How does a small helical protein hold a surface where positive charges lie among aromatic rings? That is the problem posed by this site on the mRNA interferase toxin of the HigB-HigA toxin-antitoxin system from Gammaproteobacteria. Covering nonpolar surface is generally favorable, but taking water away from a charged group is costly, and here the two are neighbors.

Target sequence: MHVIAKEAFERAIRQFPHDKTALLATYRALKESEYPTPETLKQTFASLDNFRFRHKWWVINIGGNNLRLIAYINFVNKRVFVKHIVTHTEYDKLNAYYRRHAQ

Starting minibinder, 92 residues: NYTDEDLRVMRLFIARTREQNAFYSALIRALEAGSAEGESERVAAMYEAFQASGESNAEMIAELAEIIADNNVVISSLERLIEEELRRRAQQ

Predicted complex (target, then binder):
Amino acid sequence: MHVIAKEAFERAIRQFPHDKTALLATYRALKESEYPTPETLKQTFASLDNFRFRHKWWVINIGGNNLRLIAYINFVNKRVFVKHIVTHTEYDKLNAYYRRHAQ
Amino acid sequence: NYTDEDLRVMRLFIARTREQNAFYSALIRALEAGSAEGESERVAAMYEAFQASGESNAEMIAELAEIIADNNVVISSLERLIEEELRRRAQQ
Repeated sequence: MHVIAKEAFERAIRQFPHDKTALLATYRALKESEYPTPETLKQTFASLDNFRFRHKWWVINIGGNNLRLIAYINFVNKRVFVKHIVTHTEYDKLNAYYRRHAQ
Repeated sequence: NYTDEDLRVMRLFIARTREQNAFYSALIRALEAGSAEGESERVAAMYEAFQASGESNAEMIAELAEIIADNNVVISSLERLIEEELRRRAQQ
């Protein structure tokens, strides 16, 4: 997939140095393979889930339960736009905020 | 009710999302112009990677514009939550 952009992972590694190996592995798996459907991506990333109130937003766990990748994913054009790489706690807050203002 | 930590997290997400929109807007400008001249090194690197892939500029522009629009909805939603909480605190 074309990952937009690598700098989001580089920033996350600086912010979460204990998760560096998991962050690099996730970036590599997204960059170096093509995933034509959510089902094919879920075979590599079992934690893949749809962000309930934003049908184009996807969530992947990084480092077990430590981090969440939130991305806009175009499976047809094979592009991954990184929105956030955050802690599990920050993800739960973000999910609650967006749920309250779902339109 | 939102805590001070909630407000800090909301403001952080707004700032991050605005940074993303600025990057995507600059990439759109480069794609429309057919050149990243005058843009940051980060924008130029992404523009060149996209050109090397042979992907359609028009399709990339349309996708970036959709993401910016979605991001603006997110920013507005979080700004409303912050404003509501500050009003709530001012009434105490």

All structures and effects on binding described here are computed, not measured. Each mutant is made from the incumbent, the best design so far, and compared with it. Mutations are always in the binder.

In helix 1, binder Phe13 rests against target His84, Val86, Glu90 and Leu94, while binder Arg80 in helix 3 grazes target His101. Is it correct to say that F13M/R80K outperforms the incumbent?

Result: No, predicted performance is on par, and the pair is not kept. Met13 retains these contacts except the one with Glu90, and Lys80 stays at the fringe. A flexible nonpolar chain seems able to stand in for the ring.

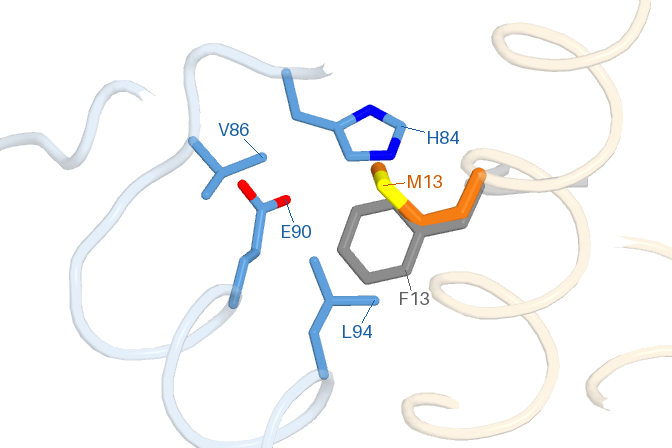
F13M, with the old side chain in gray, the new one in orange, and target His84, Val86, Glu90 and Leu94 in blue. In every panel, a dashed line is a polar contact in that particular model; the description keeps to bonds found in a majority of the models.

Binder Leu78, in helix 3, lies against target Tyr97 and Tyr98. Would L78I hurt the binder's grip?

Result: Yes, it is predicted to weaken binding, so leucine stays. Ile78 loses both tyrosines and only brushes target Leu94. Isoleucine is the same size as leucine but branches nearer the backbone, which probably keeps it from reaching the rings.

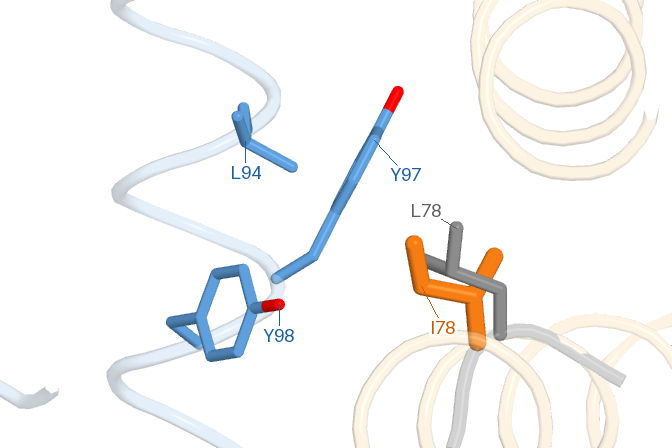
L78I with target Leu94, Tyr97 and Tyr98.

Binder Glu66, in helix 3, forms a salt bridge with target Lys56 and a hydrogen bond with target Tyr72. What happens to affinity when E66R is introduced?

Result: Predicted affinity falls sharply, and the mutant is dropped. It cannot be placed reliably on the target, so its contacts are unknown. A likely cause is that arginine repels the lysine that glutamate attracts.

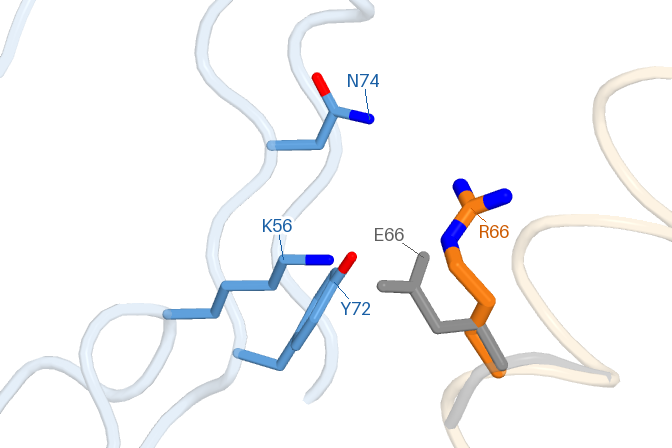
E66R laid onto the incumbent's pose, with target Lys56, Tyr72 and Asn74.

One turn along, binder Asp70 pairs with target Arg54 and hydrogen-bonds to target Trp57. Is it correct to say that D70Y binds better than the incumbent?

Result: No, it is predicted to underperform, and aspartate stays. Tyr70 touches both partners but makes neither polar bond, and binder Phe13 and Gln20 lose some packing. Added bulk appears to be a poor trade for a matched charge.

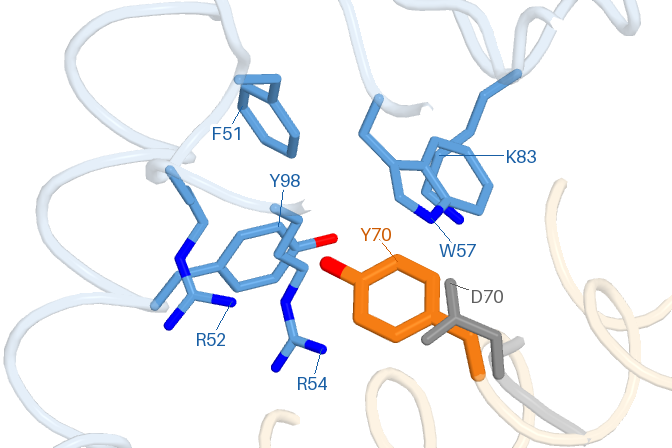
D70Y among target residues including Arg54, Trp57, Lys83 and Tyr98.

Binder Gln20, in helix 1, hydrogen-bonds to the backbone of target Val82 and Lys83 and also leans on Lys83. Would Q20N loosen the binder's hold?

Result: Yes, modelled binding is much weaker, and the incumbent stands. The pose shifts, Asn20 bonds to target Glu7 instead, and the bridge from binder Glu19 to target Arg11 is among the contacts lost. Asparagine carries the same amide on a chain one carbon shorter, probably too short to reach the target's strand.

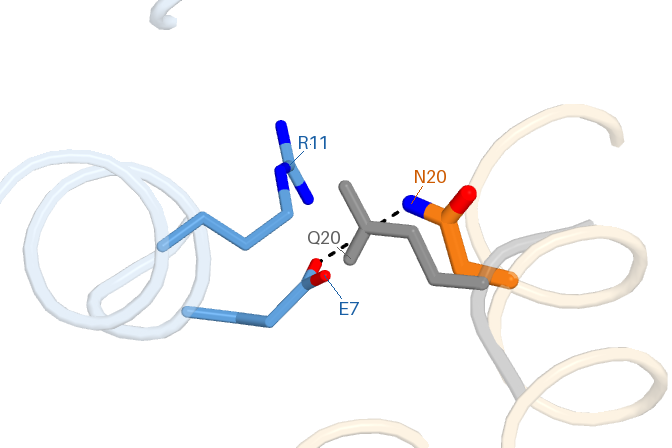
Q20N with target Glu7 and Arg11, the old binder laid onto the new pose.

Binder Tyr2, in the opening loop, contacts target Tyr97 and Arg100. What does Y2K do to affinity?

Result: Computed affinity holds steady, and the mutation is not adopted. Lys2 gives up the packing and sits near the like charge of Arg100. Perhaps a mobile, water-exposed chain end softens both penalties.

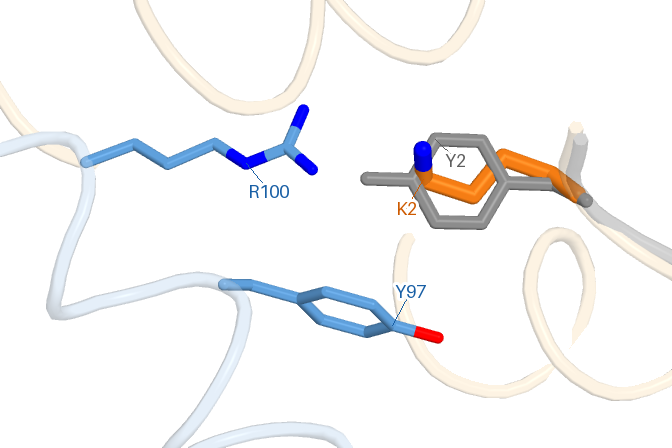
Y2K with target Tyr97 and Arg100.

In helix 1, binder Glu19 bridges to target Arg11, and binder Tyr24 meets target Phe81. Is it correct to say that E19D/Y24V outperforms the incumbent?

Result: No, the two are predicted to be on par, so nothing changes hands. The mutant docks differently, with Asp19 just reaching target Tyr97 and Val24 finding no consistent partner. The contacts do not explain the tie, and a different pose says little about whether the original one needs these residues.

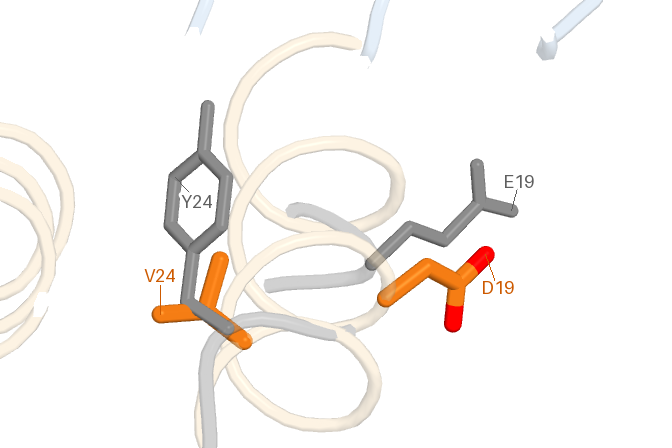
E19D/Y24V, the old binder laid onto the new pose, with no target residue near enough to draw.

Binder Leu78 still sits against target Tyr97 and Tyr98. Would L78K hurt the binder's grip?

Result: Yes, predicted binding weakens greatly, and the mutant is discarded. Lys78 keeps only Tyr97, and binder Asp6 loses a hydrogen bond and packing with that same ring. Placing a charge in this aromatic patch is probably costly. Together with L78I, this suggests that both shape and nonpolar character matter here.

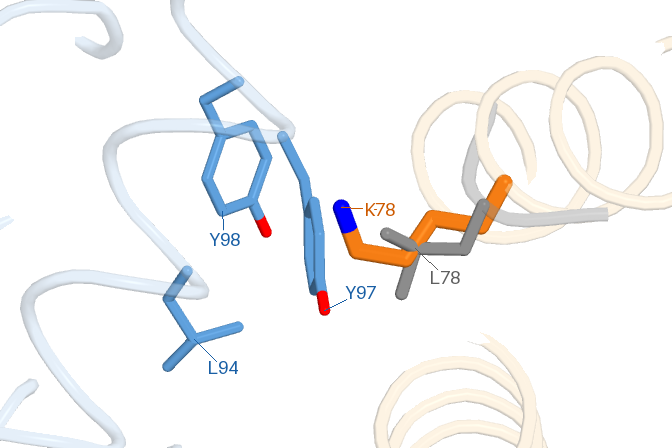
L78K with target Leu94, Tyr97 and Tyr98.

Binder Glu19 pairs with target Arg11, while binder Glu59, in helix 3, lightly contacts target Arg79. What happens to affinity with E19Q/E59Y?

Result: Predicted affinity drops steeply, and both glutamates stay. No trustworthy pose emerges. Removing two negative charges near arginines plausibly reduces attraction, but the loss cannot be assigned to either mutation alone.

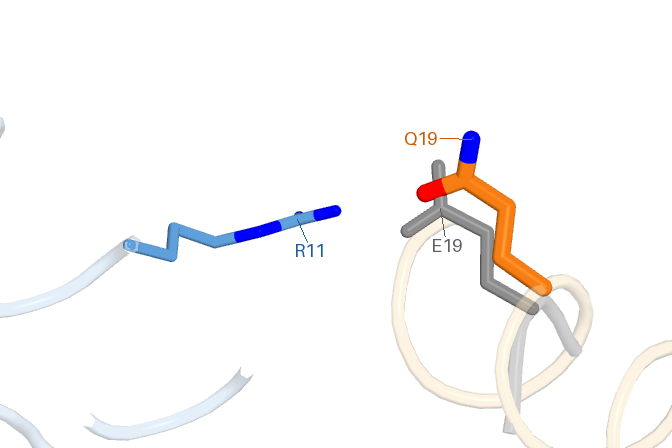
E19Q with target Arg11, the mutant laid onto the incumbent's pose.

In helix 1, binder Val9 touches target Lys93, and binder Gln20 bonds to the backbone of target Val82 and Lys83. Is it correct to say that V9T/Q20V beats the incumbent?

Result: No, it underperforms in the prediction and is set aside. Thr9 still touches Lys93, whose salt bridge moves from binder Asp6 to binder Glu5. Val20 only skims its neighbors and has no amide to offer. Lost backbone bonds would fit the Q20N result, though V9T may contribute too.

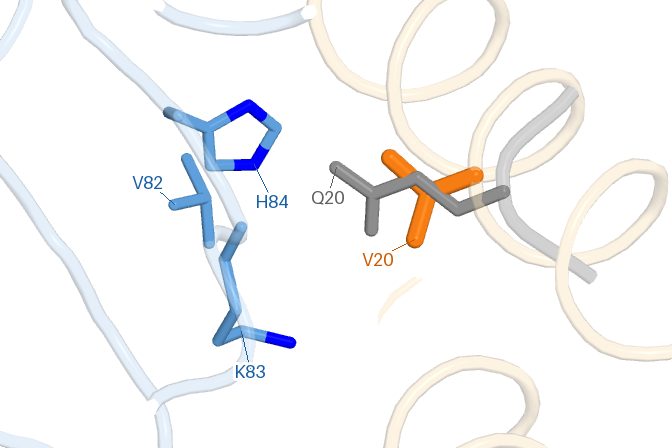
Q20V with target Val82, Lys83 and His84.

Binder Phe13 covers target His84, Val86, Glu90 and Leu94. Would F13M on its own hurt the binder's grip?

Result: No, binding is expected to hold steady, and phenylalanine remains. Met13 reaches only His84 and Leu94. As with F13M/R80K, nonpolar bulk appears sufficient without an aromatic ring.

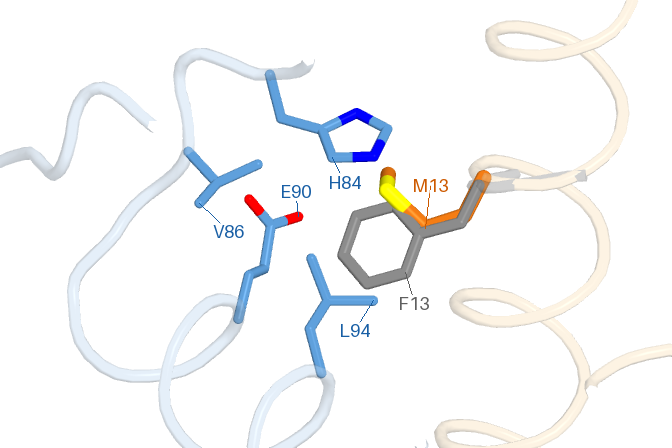
F13M with target His84, Val86, Glu90 and Leu94.

Binder Val9 rests on target Lys93. What happens to affinity when V9L is introduced?

Result: Predicted affinity rises, and this mutant becomes the incumbent. Leu9 spans target Glu90 as well as Lys93, so the longer chain probably covers the carbon stems of these charged residues better. Elsewhere, binder Ser77 gains a hydrogen bond to target His101, while a few contacts lapse, including that of binder Phe13 with Glu90.

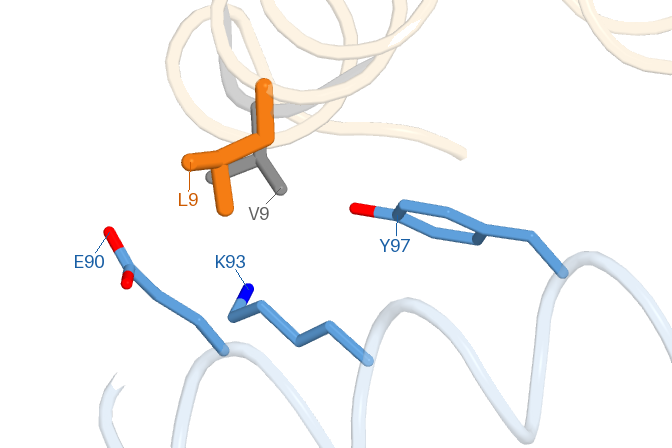
V9L with target Glu90, Lys93 and Tyr97.

In this incumbent, binder Glu84, late in helix 3, forms a salt bridge with target Arg100. Is it correct to say that E84R performs better?

Result: No, modelled performance is on par, and glutamate stays. Arg84 has no lasting contact with the target. The bridge may be worth little at the rim, where an arginine can turn toward water.

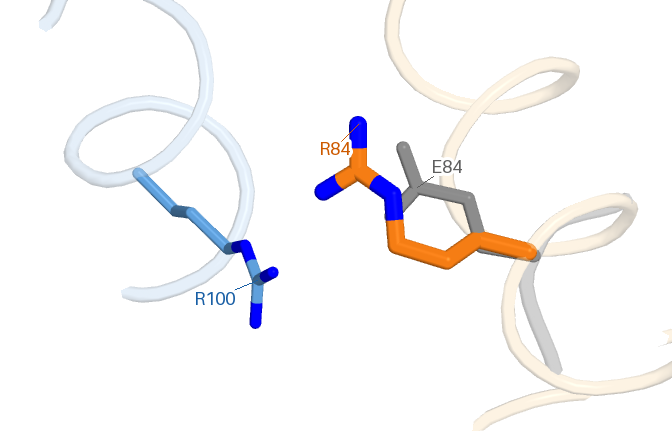
E84R with target Arg100.

Binder Glu55, in the loop between helices 2 and 3, forms a salt bridge with target Arg79. Would E55K hurt the binder's grip?

Result: Yes, binding is predicted to be far weaker, and the mutation is rejected. No dependable pose is found. Lysine probably both removes an attraction and brings a repelling charge toward Arg79.

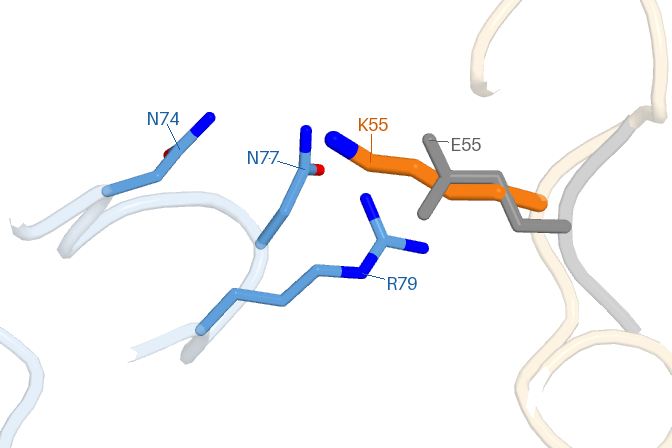
E55K laid onto the incumbent's pose, with target Asn74, Asn77 and Arg79.

Binder Met10, in helix 1, lies on target Tyr97, and binder Met46, in helix 2, on target Ile4. What does M10L/M46E do to affinity?

Result: Computed affinity rises, and both mutations join V9L in the incumbent. Leu10 keeps Tyr97, while Glu46 only grazes target Val3, Ile4 and Ala5. Binder Phe13 trades target Val86 for Tyr97, binder Leu78 leaves Tyr97, and binder Met60 reaches Ile4. This reshuffling offers no clear explanation, and neither mutation can be credited alone.

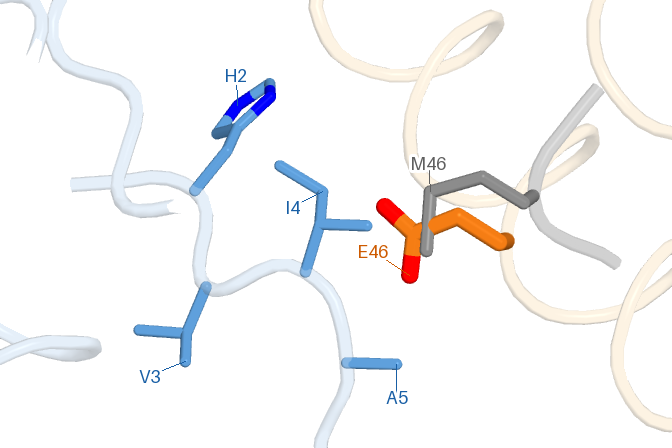
M46E with target His2, Val3, Ile4 and Ala5.

Binder Ser53, in helix 2, makes faint contact with target His2. Is it correct to say that S53E outperforms the incumbent?

Result: Yes, it is predicted to bind better and is carried forward. Glu53 hydrogen-bonds to His2 and lies along target Arg79, forming a salt bridge. Binder Glu46 now also bonds to His2, and binder Phe50 settles on target Ile4 and Arg79. Binder Met60 leaves those two residues, and binder Glu55 loses its bridge. The longer, acidic side chain seems to take over at Arg79 and seat helix 2 more closely.

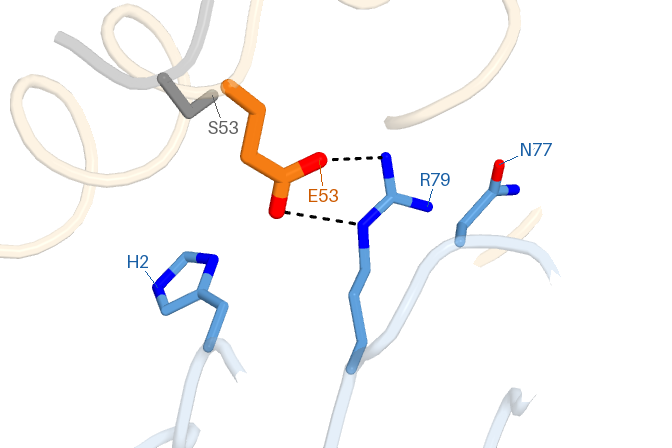
S53E with target His2, Asn77 and Arg79.

The best design overall is V9L/M10L/M46E/S53E. It is predicted to bind far better than the start, and its interface is modelled with confidence.

Final sequence: NYTDEDLRLLRLFIARTREQNAFYSALIRALEAGSAEGESERVAAEYEAFQAEGESNAEMIAELAEIIADNNVVISSLERLIEEELRRRAQQ

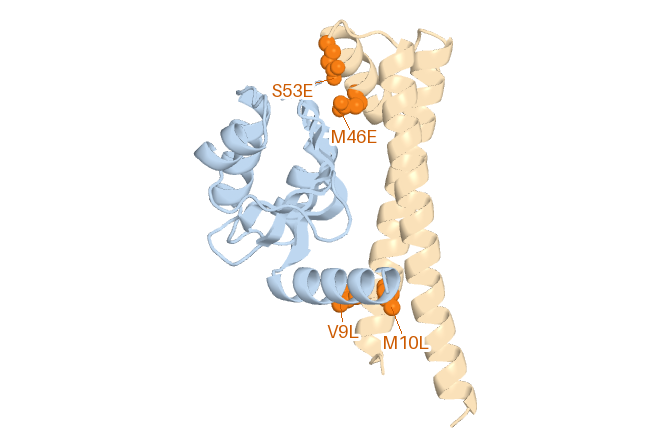
The final complex, with the target in pale blue, the binder in pale orange and the side chains changed by V9L/M10L/M46E/S53E as orange spheres.

The predictions favor a binder that meets this target's positive charges with acids: Glu66 for target Lys56, Asp70 for target Arg54, and a group around target Arg79, finally Glu53, Glu59 and Glu63. They also favor an amide at binder position 20 long enough to reach the target backbone at Lys83. Along the target helix from Glu90 to Tyr98, they favor well-fitted nonpolar side chains, with leucine at binder positions 9 and 78 and either phenylalanine or methionine at 13. Binder positions 2 and 84 appear more forgiving. The changes to avoid are a positive charge at binder position 55, 66 or 78, isoleucine at 78, tyrosine at 70, a shorter side chain at 20, and removing the acids at 19 and 59 together.